Mutating a nanobody against the flagellar protein FliT

The target is FliT from Thiomicrorhabdus arctica: MNALEMTKLQLLSHSKNMLDAAQQSDWSRLSALENGWLEQLQTSVSQYGNELTQVGLEILKDNQKIQTCVESKQKTLSKELGQNTKNISSIKSYLE

The starting nanobody, numbered sequentially along its chain, is: QVQLQESGGGLVQAGGSLRLSCAASGNISSIDVMGWYRQAPGKEREFVAGILNSVTLYADSVKGRFTISRDNAKNTVYLQMNSLKPEDTAVYYCAAGNVKTGPSYWGQGTQVTVSS

Structure prediction before any mutation:
Amino acid sequence: MNALEMTKLQLLSHSKNMLDAAQQSDWSRLSALENGWLEQLQTSVSQYGNELTQVGLEILKDNQKIQTCVESKQKTLSKELGQNTKNISSIKSYLE
Amino acid sequence: QVQLQESGGGLVQAGGSLRLSCAASGNISSIDVMGWYRQAPGKEREFVAGILNSVTLYADSVKGRFTISRDNAKNTVYLQMNSLKPEDTAVYYCAAGNVKTGPSYWGQGTQVTVSS
């Protein structure tokens, strides 16, 4: 395997692993995978330039899906915390 | 050391199909990526397809016609070649390596000939 094809496969595999972590709500794994990722992308683009255009488009699609996963989780958690606040407030009123 | 053995080449008419196999043996724990290259007479060896875990990559000239797959239990990679064209005529080489340490191994090649 030549270095370019290996780089493409490695970048695509890393991106899919990050998406899988987000889809499984494995935030610690996602955080670990994000460490150093931008630097790896910048280095690869500096080395291979436009030969990575299609790989880059695929990575962008994965990142957009990851953002959607994070936003959906934040929204759900905010609603749960709001309900807990109401429930706790009801308990306090009852005990007074 | 890793040894790669290709099989499944041959003569086929345009529009036909072939399935290539590449069995890896030896120190297979040292490889994580496998793939196929091809070389037509008088041309440079060119990338055809590669696989790392479940992630695949194809040359533009074969997308939609060729499919790479891997049987980890058999340490074998396959190339299903459909809608074959005379331009696909080449010696097809299996390749294997490790993404961290670079490419390491090549097979001997198998001839694919597509007649018009």

All structures and binding changes here are computed predictions, not experimental observations.

Given L52->K + V99->T, the first mutant is expected to bind far more weakly than the starting design. L52 in CDR2 rests against target L9 and S13, and V99 in CDR3 against target M6 and Q10. The mutant cannot be placed reliably on the target. Both mutations bring polar groups to greasy contacts, so either could be responsible.

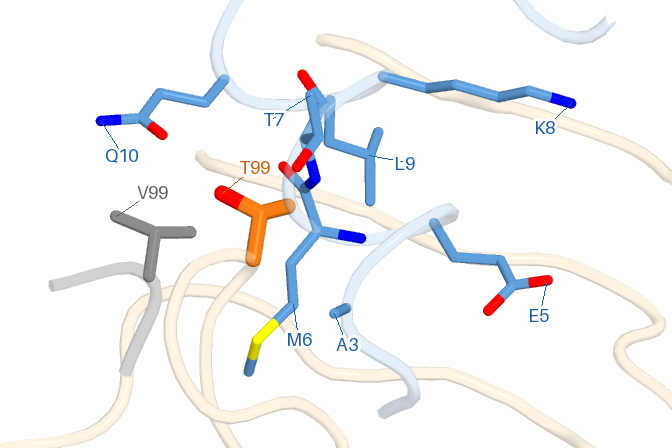
V99->T on the earlier design's pose near target M6 and Q10, with the old side chain gray, the new one orange and target residues blue. Dashes in these pictures mark polar contacts in a single prediction; a bond that most other predictions lack is treated as absent in the text.

The binder bearing L57->E is predicted to underperform the starting design by a wide margin. L57 in CDR2 lies across target E5, K8 and L9, whereas the glutamate version has no trustworthy pose. A carboxylate might pair with K8, but it probably loses the hydrophobic contact with L9 and is repelled by E5.

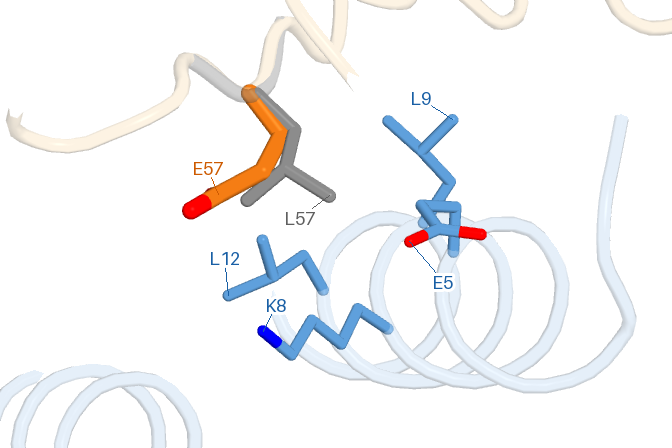
L57->E on the earlier design's pose, beside target E5, K8, L9 and L12.

The L57->Y + G102->V mutant is modelled as a much worse binder than the best design so far, still the starting one. Tyrosine puts a broad ring where leucine meets target E5, K8 and L9, and valine adds bulk to a CDR3 glycine that only grazes target M6. No dependable complex emerges. Crowding or a strained loop could explain this, but the two mutations cannot be separated.

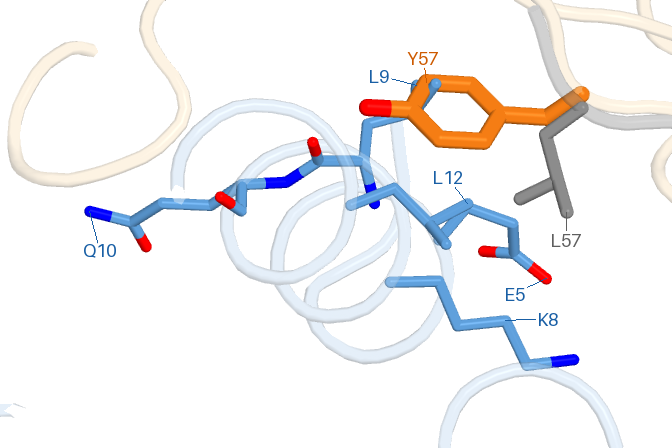
L57->Y on the earlier design's pose, beside target E5, K8, L9 and L12.

Predicted binding with L57->Q is severely impaired, and the pose is again uncertain. Glutamine is neutral, so repulsion from target E5 cannot be the whole story at this position. More likely, target L9 and the hydrocarbon stem of K8 need a nonpolar partner shaped like leucine.

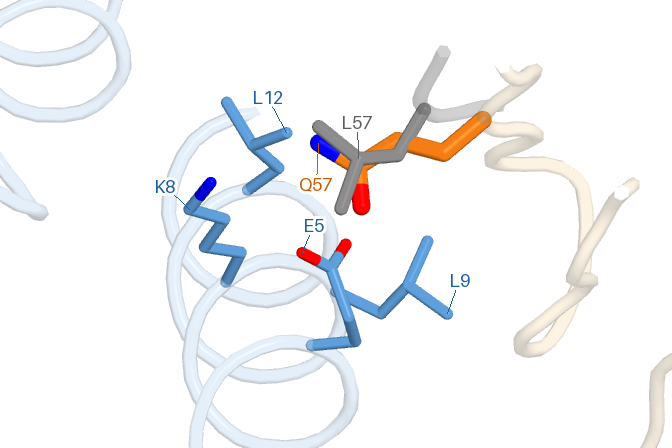
L57->Q with target E5, K8, L9 and L12.

Given V33->P + L57->E, the mutant is expected to fall far short of the best design so far. V33 in CDR1 touches target M1 and M6, but no reliable pose shows what proline does there. Since L57->E causes a large predicted loss alone, this says little about position 33.

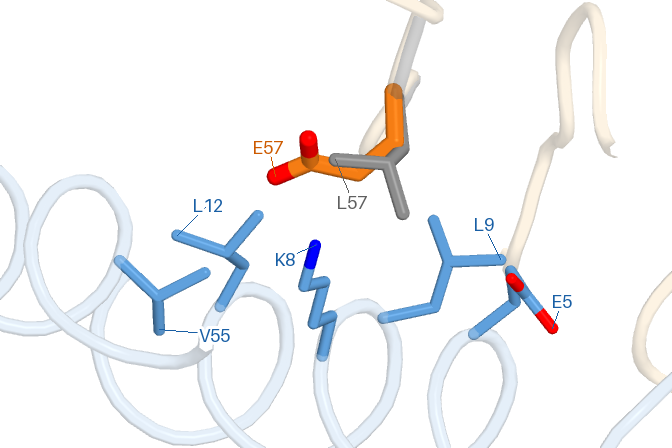
L57->E from this double mutant, set on the earlier design's pose near target E5, K8 and L9.

The binder bearing G50->I + A95->F does far worse in the predictions, with no settled position on the target. G50 in CDR2 sits at the edge of contact with target M1 and L9, and A95 at the base of CDR3 lies against M1. Both replacements are hydrophobic but much larger, and may take up space that the methionine needs.

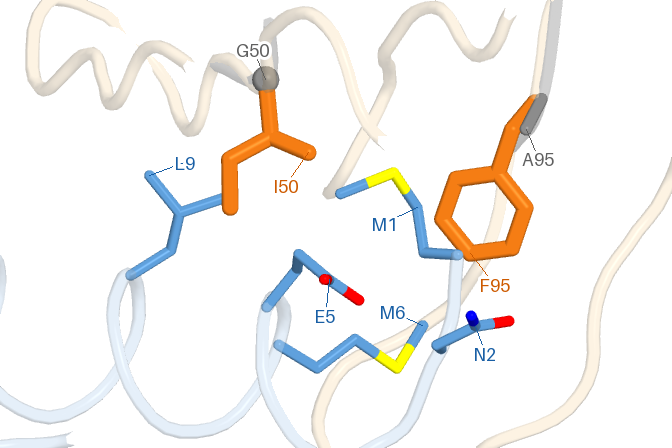
G50->I and A95->F on the earlier design's pose, near target M1, E5 and L9.

The T56->A mutant is computed to be a much poorer binder than the best design so far, and its placement is unreliable. T56 only brushes target L9 and L12, so its contacts do not explain the loss. Its branched side chain may help hold the CDR2 strand that presents the binder's V55 and L57.

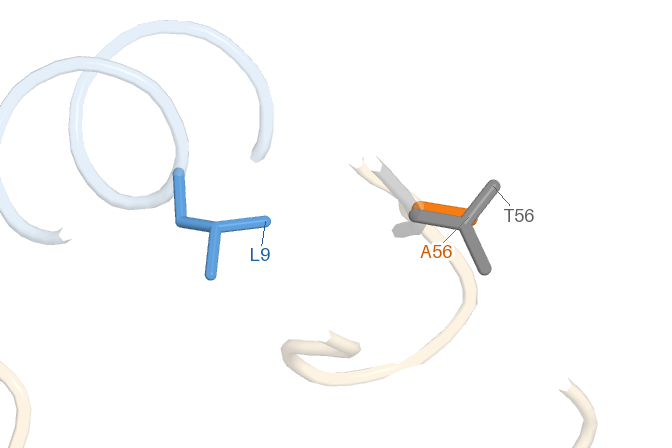
T56->A near target L9.

Predicted binding with G50->W + V99->Y drops steeply. Tryptophan replaces a glycine close to target M1 and L9, while tyrosine replaces the compact valine against target M6 and Q10. The calculation finds no convincing complex, perhaps because one or both rings are too big.

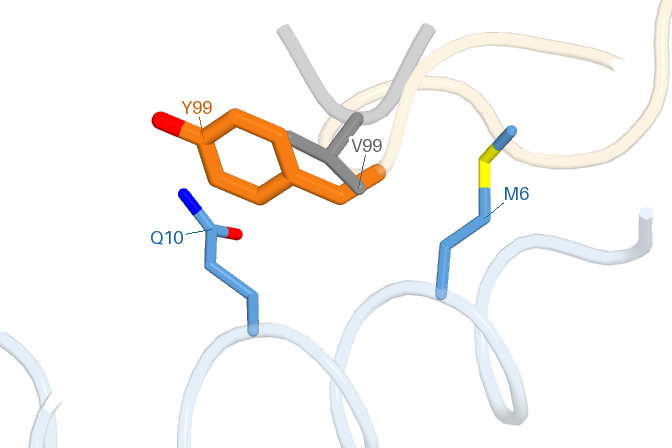
V99->Y on the earlier design's pose, beside target M6 and Q10.

Given I28->V + V99->L, the mutant is expected to surpass the starting design in binding. Position 28 in CDR1 has no lasting contact with the target before or after. L99 keeps valine's partners, target M6 and Q10, and its longer nonpolar side chain may cover them better, though neither mutation is tested alone. Elsewhere, binder Y37 now leans on target E5 and binder W106 on M1, while binder V33 lets go of M6 and L57 of E5. Both mutations are carried forward in the new best design so far.

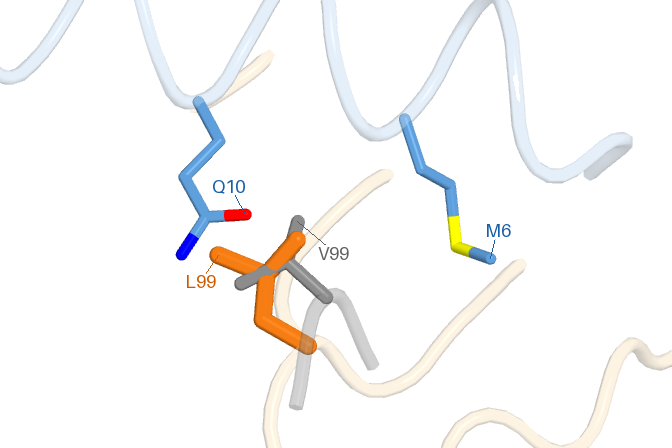
V99->L with target M6 and Q10.

The binder bearing V55->Y + A96->L is predicted to trail this new design badly and has no credible pose. V55 in CDR2 nestles among target L12, S13 and K16, where a ring may not fit. A96 in CDR3 forms a backbone-to-backbone hydrogen bond with target M1. Leucine retains the necessary atoms, but its bulk could shift them out of line.

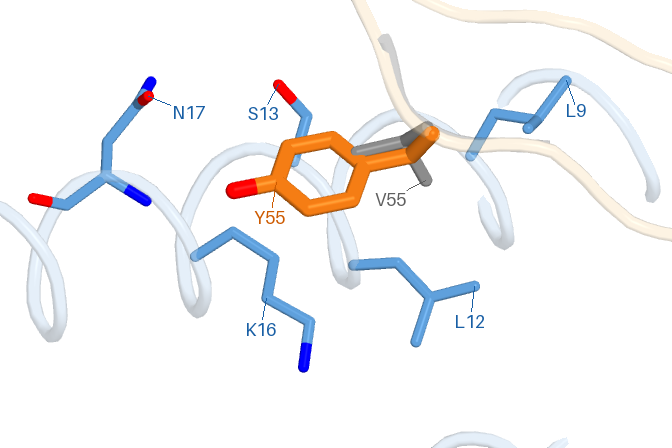
V55->Y on the earlier design's pose, near target L12, S13 and K16.

The G50->W + I51->W mutant is modelled as a far weaker binder than the best design so far. Both original CDR2 residues make only glancing contact with target L9, and the mutant's docking is uncertain. Adjacent tryptophans could obstruct the helix or disturb the nanobody's fold, since position 51 usually points into its core.

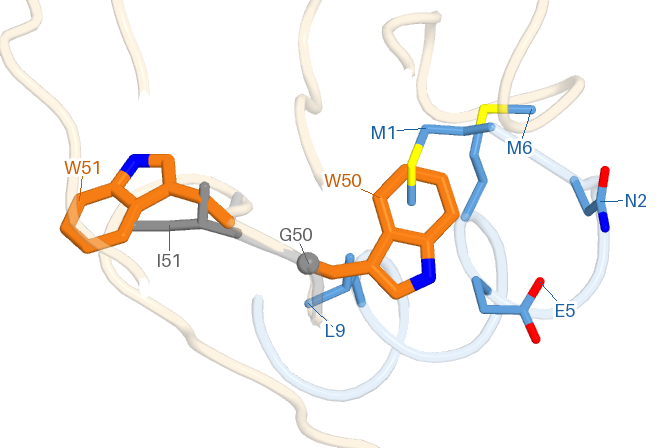
G50->W and I51->W on the earlier design's pose, near target M1, E5 and L9.

Predicted binding with N53->Q + S104->E is impaired. In CDR2, Q53 turns a faint contact with target S13 into a hydrogen bond. In CDR3, E104 still touches target M1, but trades serine's hydrogen bond to the M1 backbone for one to the N2 backbone. Binder W106 also loses M1. The disturbance around M1 may outweigh the new bond to S13.

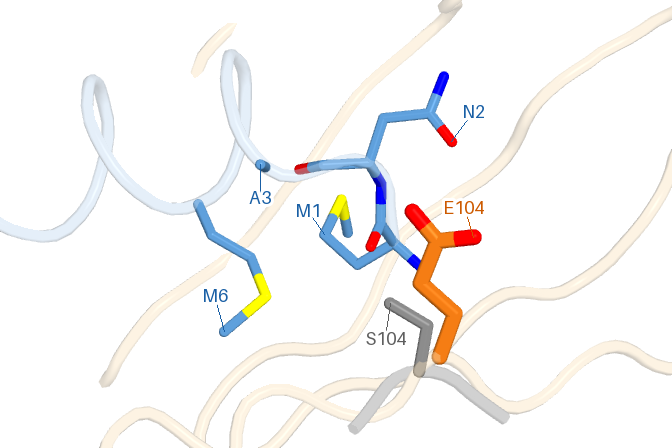
S104->E with target M1, N2, A3 and M6.

Given L57->V + G97->I, the mutant is expected to fall well below the best design so far, with no clear binding mode. Valine is nonpolar but may be too short to cover target K8 and L9 as leucine does. Isoleucine could also crowd a CDR3 site where glycine just skims target M1 and M6.

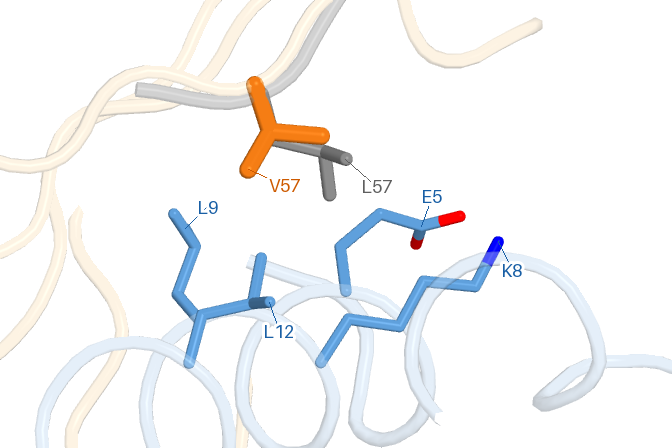
L57->V on the earlier design's pose, beside target E5, K8, L9 and L12.

The binder bearing A95->E is predicted to underperform heavily and cannot be positioned with any certainty. Alanine's methyl group sits against target M1. Glutamate is both longer and charged, so it probably fits poorly in a confined, nonpolar spot.

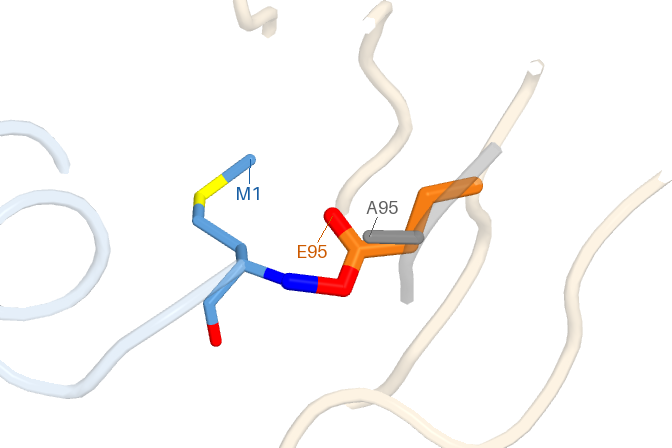
A95->E near target M1.

The G50->S + V55->I mutant is computed to be a far worse binder than the best design so far, and no reliable complex forms. Both steps are small: a short polar side chain near target L9, and one extra carbon against target L12, S13 and K16. The fit of CDR2 may be very tight, but the contacts do not reveal which mutation matters.

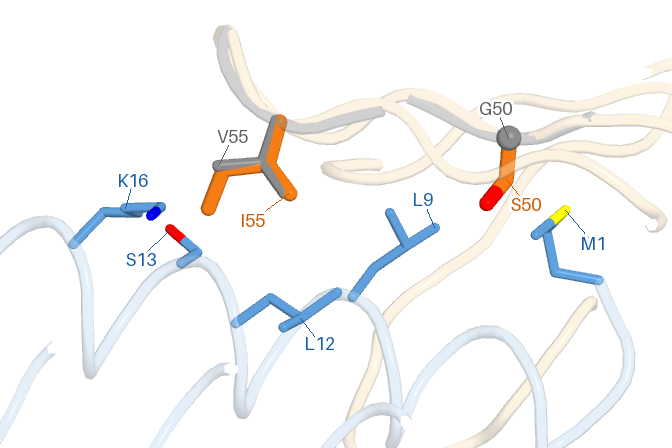
G50->S and V55->I on the earlier design's pose, near target L9, L12, S13 and K16.

Predicted binding with G35->F + A95->L is greatly impaired, leaving the pose in doubt. G35 in CDR1 borders target M1, and A95 touches it directly. Enlarging both plausibly fills the hollow that receives this methionine. Every larger residue tried at position 95 accompanies a large predicted loss, although only glutamate is tested alone.

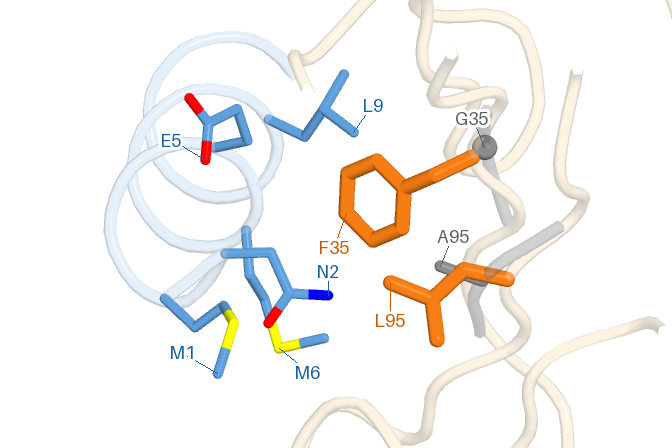
G35->F and A95->L with target M1, N2, E5 and M6.

Given V33->P + N53->H, the mutant is expected to bind better than the best design so far. P33 keeps valine's contact with target M1 and regains the one with M6, while H53, like asparagine, only brushes target S13. Proline's nonpolar ring may suit the two methionines and stiffen CDR1, but histidine could also contribute. The result suggests that L57->E drove the earlier loss involving proline. Both mutations are kept.

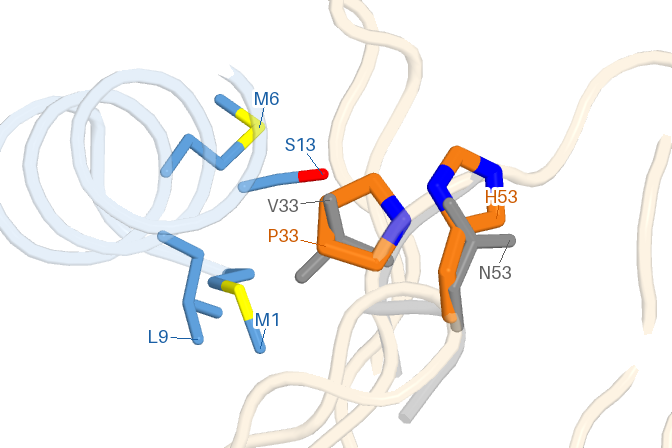
V33->P and N53->H with target M1, M6, L9 and S13.

The binder bearing N98->D + S104->N is predicted to underperform the updated design. Position 98 in CDR3 stays at the fringe of target M6, now with a negative charge. N104 has no persistent target contact, whereas serine touches M1 and hydrogen-bonds to its backbone. Both replacements of S104 lose that bond and accompany weaker predicted binding, which suggests that it matters, though each comes with a second mutation.

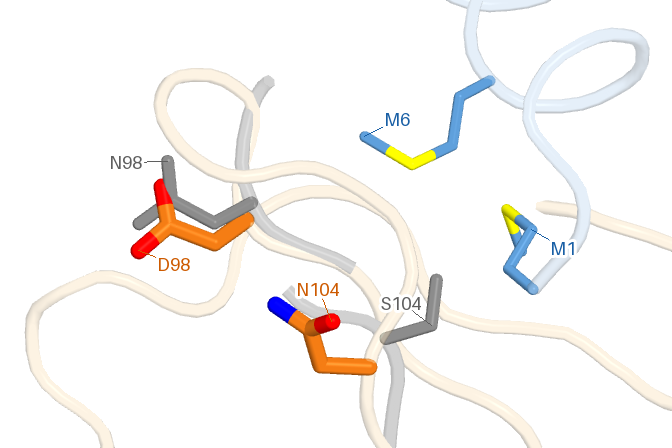
N98->D and S104->N with target M1 and M6.

The P103->D mutant is modelled as a better binder than the best design so far. By this stage P103 in CDR3 has no regular target contact, and aspartate only grazes target M6. Binder W106 gains contact with target N2, while S104 stops pressing against M1 but keeps its hydrogen bond. Direct contact hardly explains the gain; replacing proline may let the loop settle differently. The mutation is kept.

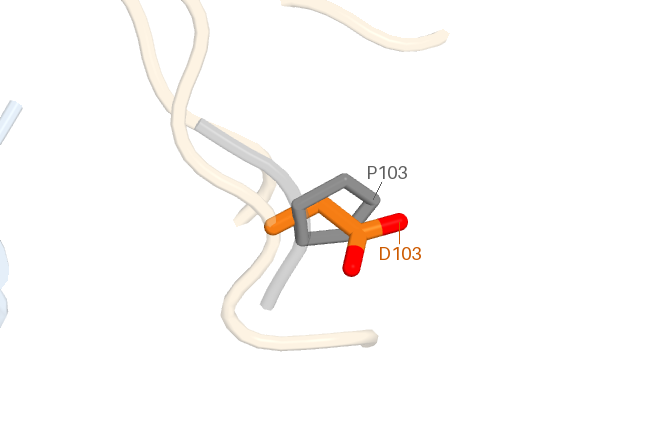
P103->D, with no target residue close enough to be drawn.

The best design overall carries I28->V + V33->P + N53->H + V99->L + P103->D. It is predicted to bind far better than the starting design, with a confidently modelled interface. Its sequence is: QVQLQESGGGLVQAGGSLRLSCAASGNVSSIDPMGWYRQAPGKEREFVAGILHSVTLYADSVKGRFTISRDNAKNTVYLQMNSLKPEDTAVYYCAAGNLKTGDSYWGQGTQVTVSS

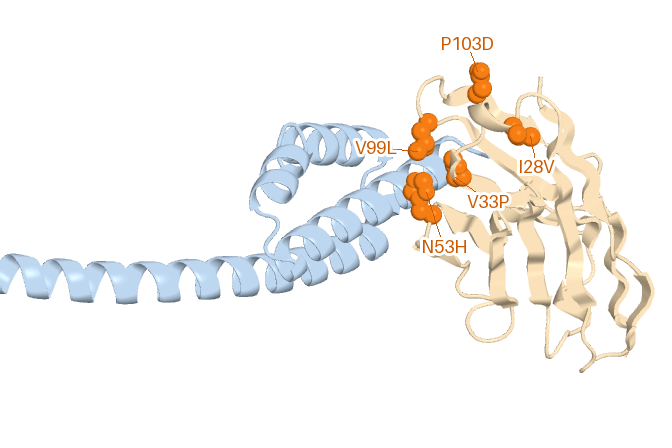
The whole final complex, with the target pale blue, the binder pale orange and side chains that differ from the start as orange spheres.

The predictions favor a binder that cradles the target's N-terminus and follows the adjoining helix with closely fitting nonpolar side chains. Target M1 is surrounded by binder P33, Y37, A95 and W106, with hydrogen bonds from the A96 backbone and from S104. Here the preference appears to be for a small residue at 95, serine at 104 and room left by the glycines at 35, 50 and 97, although those glycines are only ever changed alongside other residues. The framework aromatics, never varied, also contribute: Y37 hydrogen-bonds to target E5 and the N2 backbone, F47 lies against E5, and W106 reaches N2.

Along the helix, the favored arrangement has binder L99 on target M6 and Q10, L57 on K8 and L9, L52 on L9 and S13, and V55 among L12, S13 and K16, with T56 retained. The predictions argue against polar or charged residues at 57, a charge at 95, and added bulk around target M1 or at binder position 50. They leave the most room for change at the margins of the interface, such as binder positions 28, 53 and 103, and in modest nonpolar swaps at 33 and 99.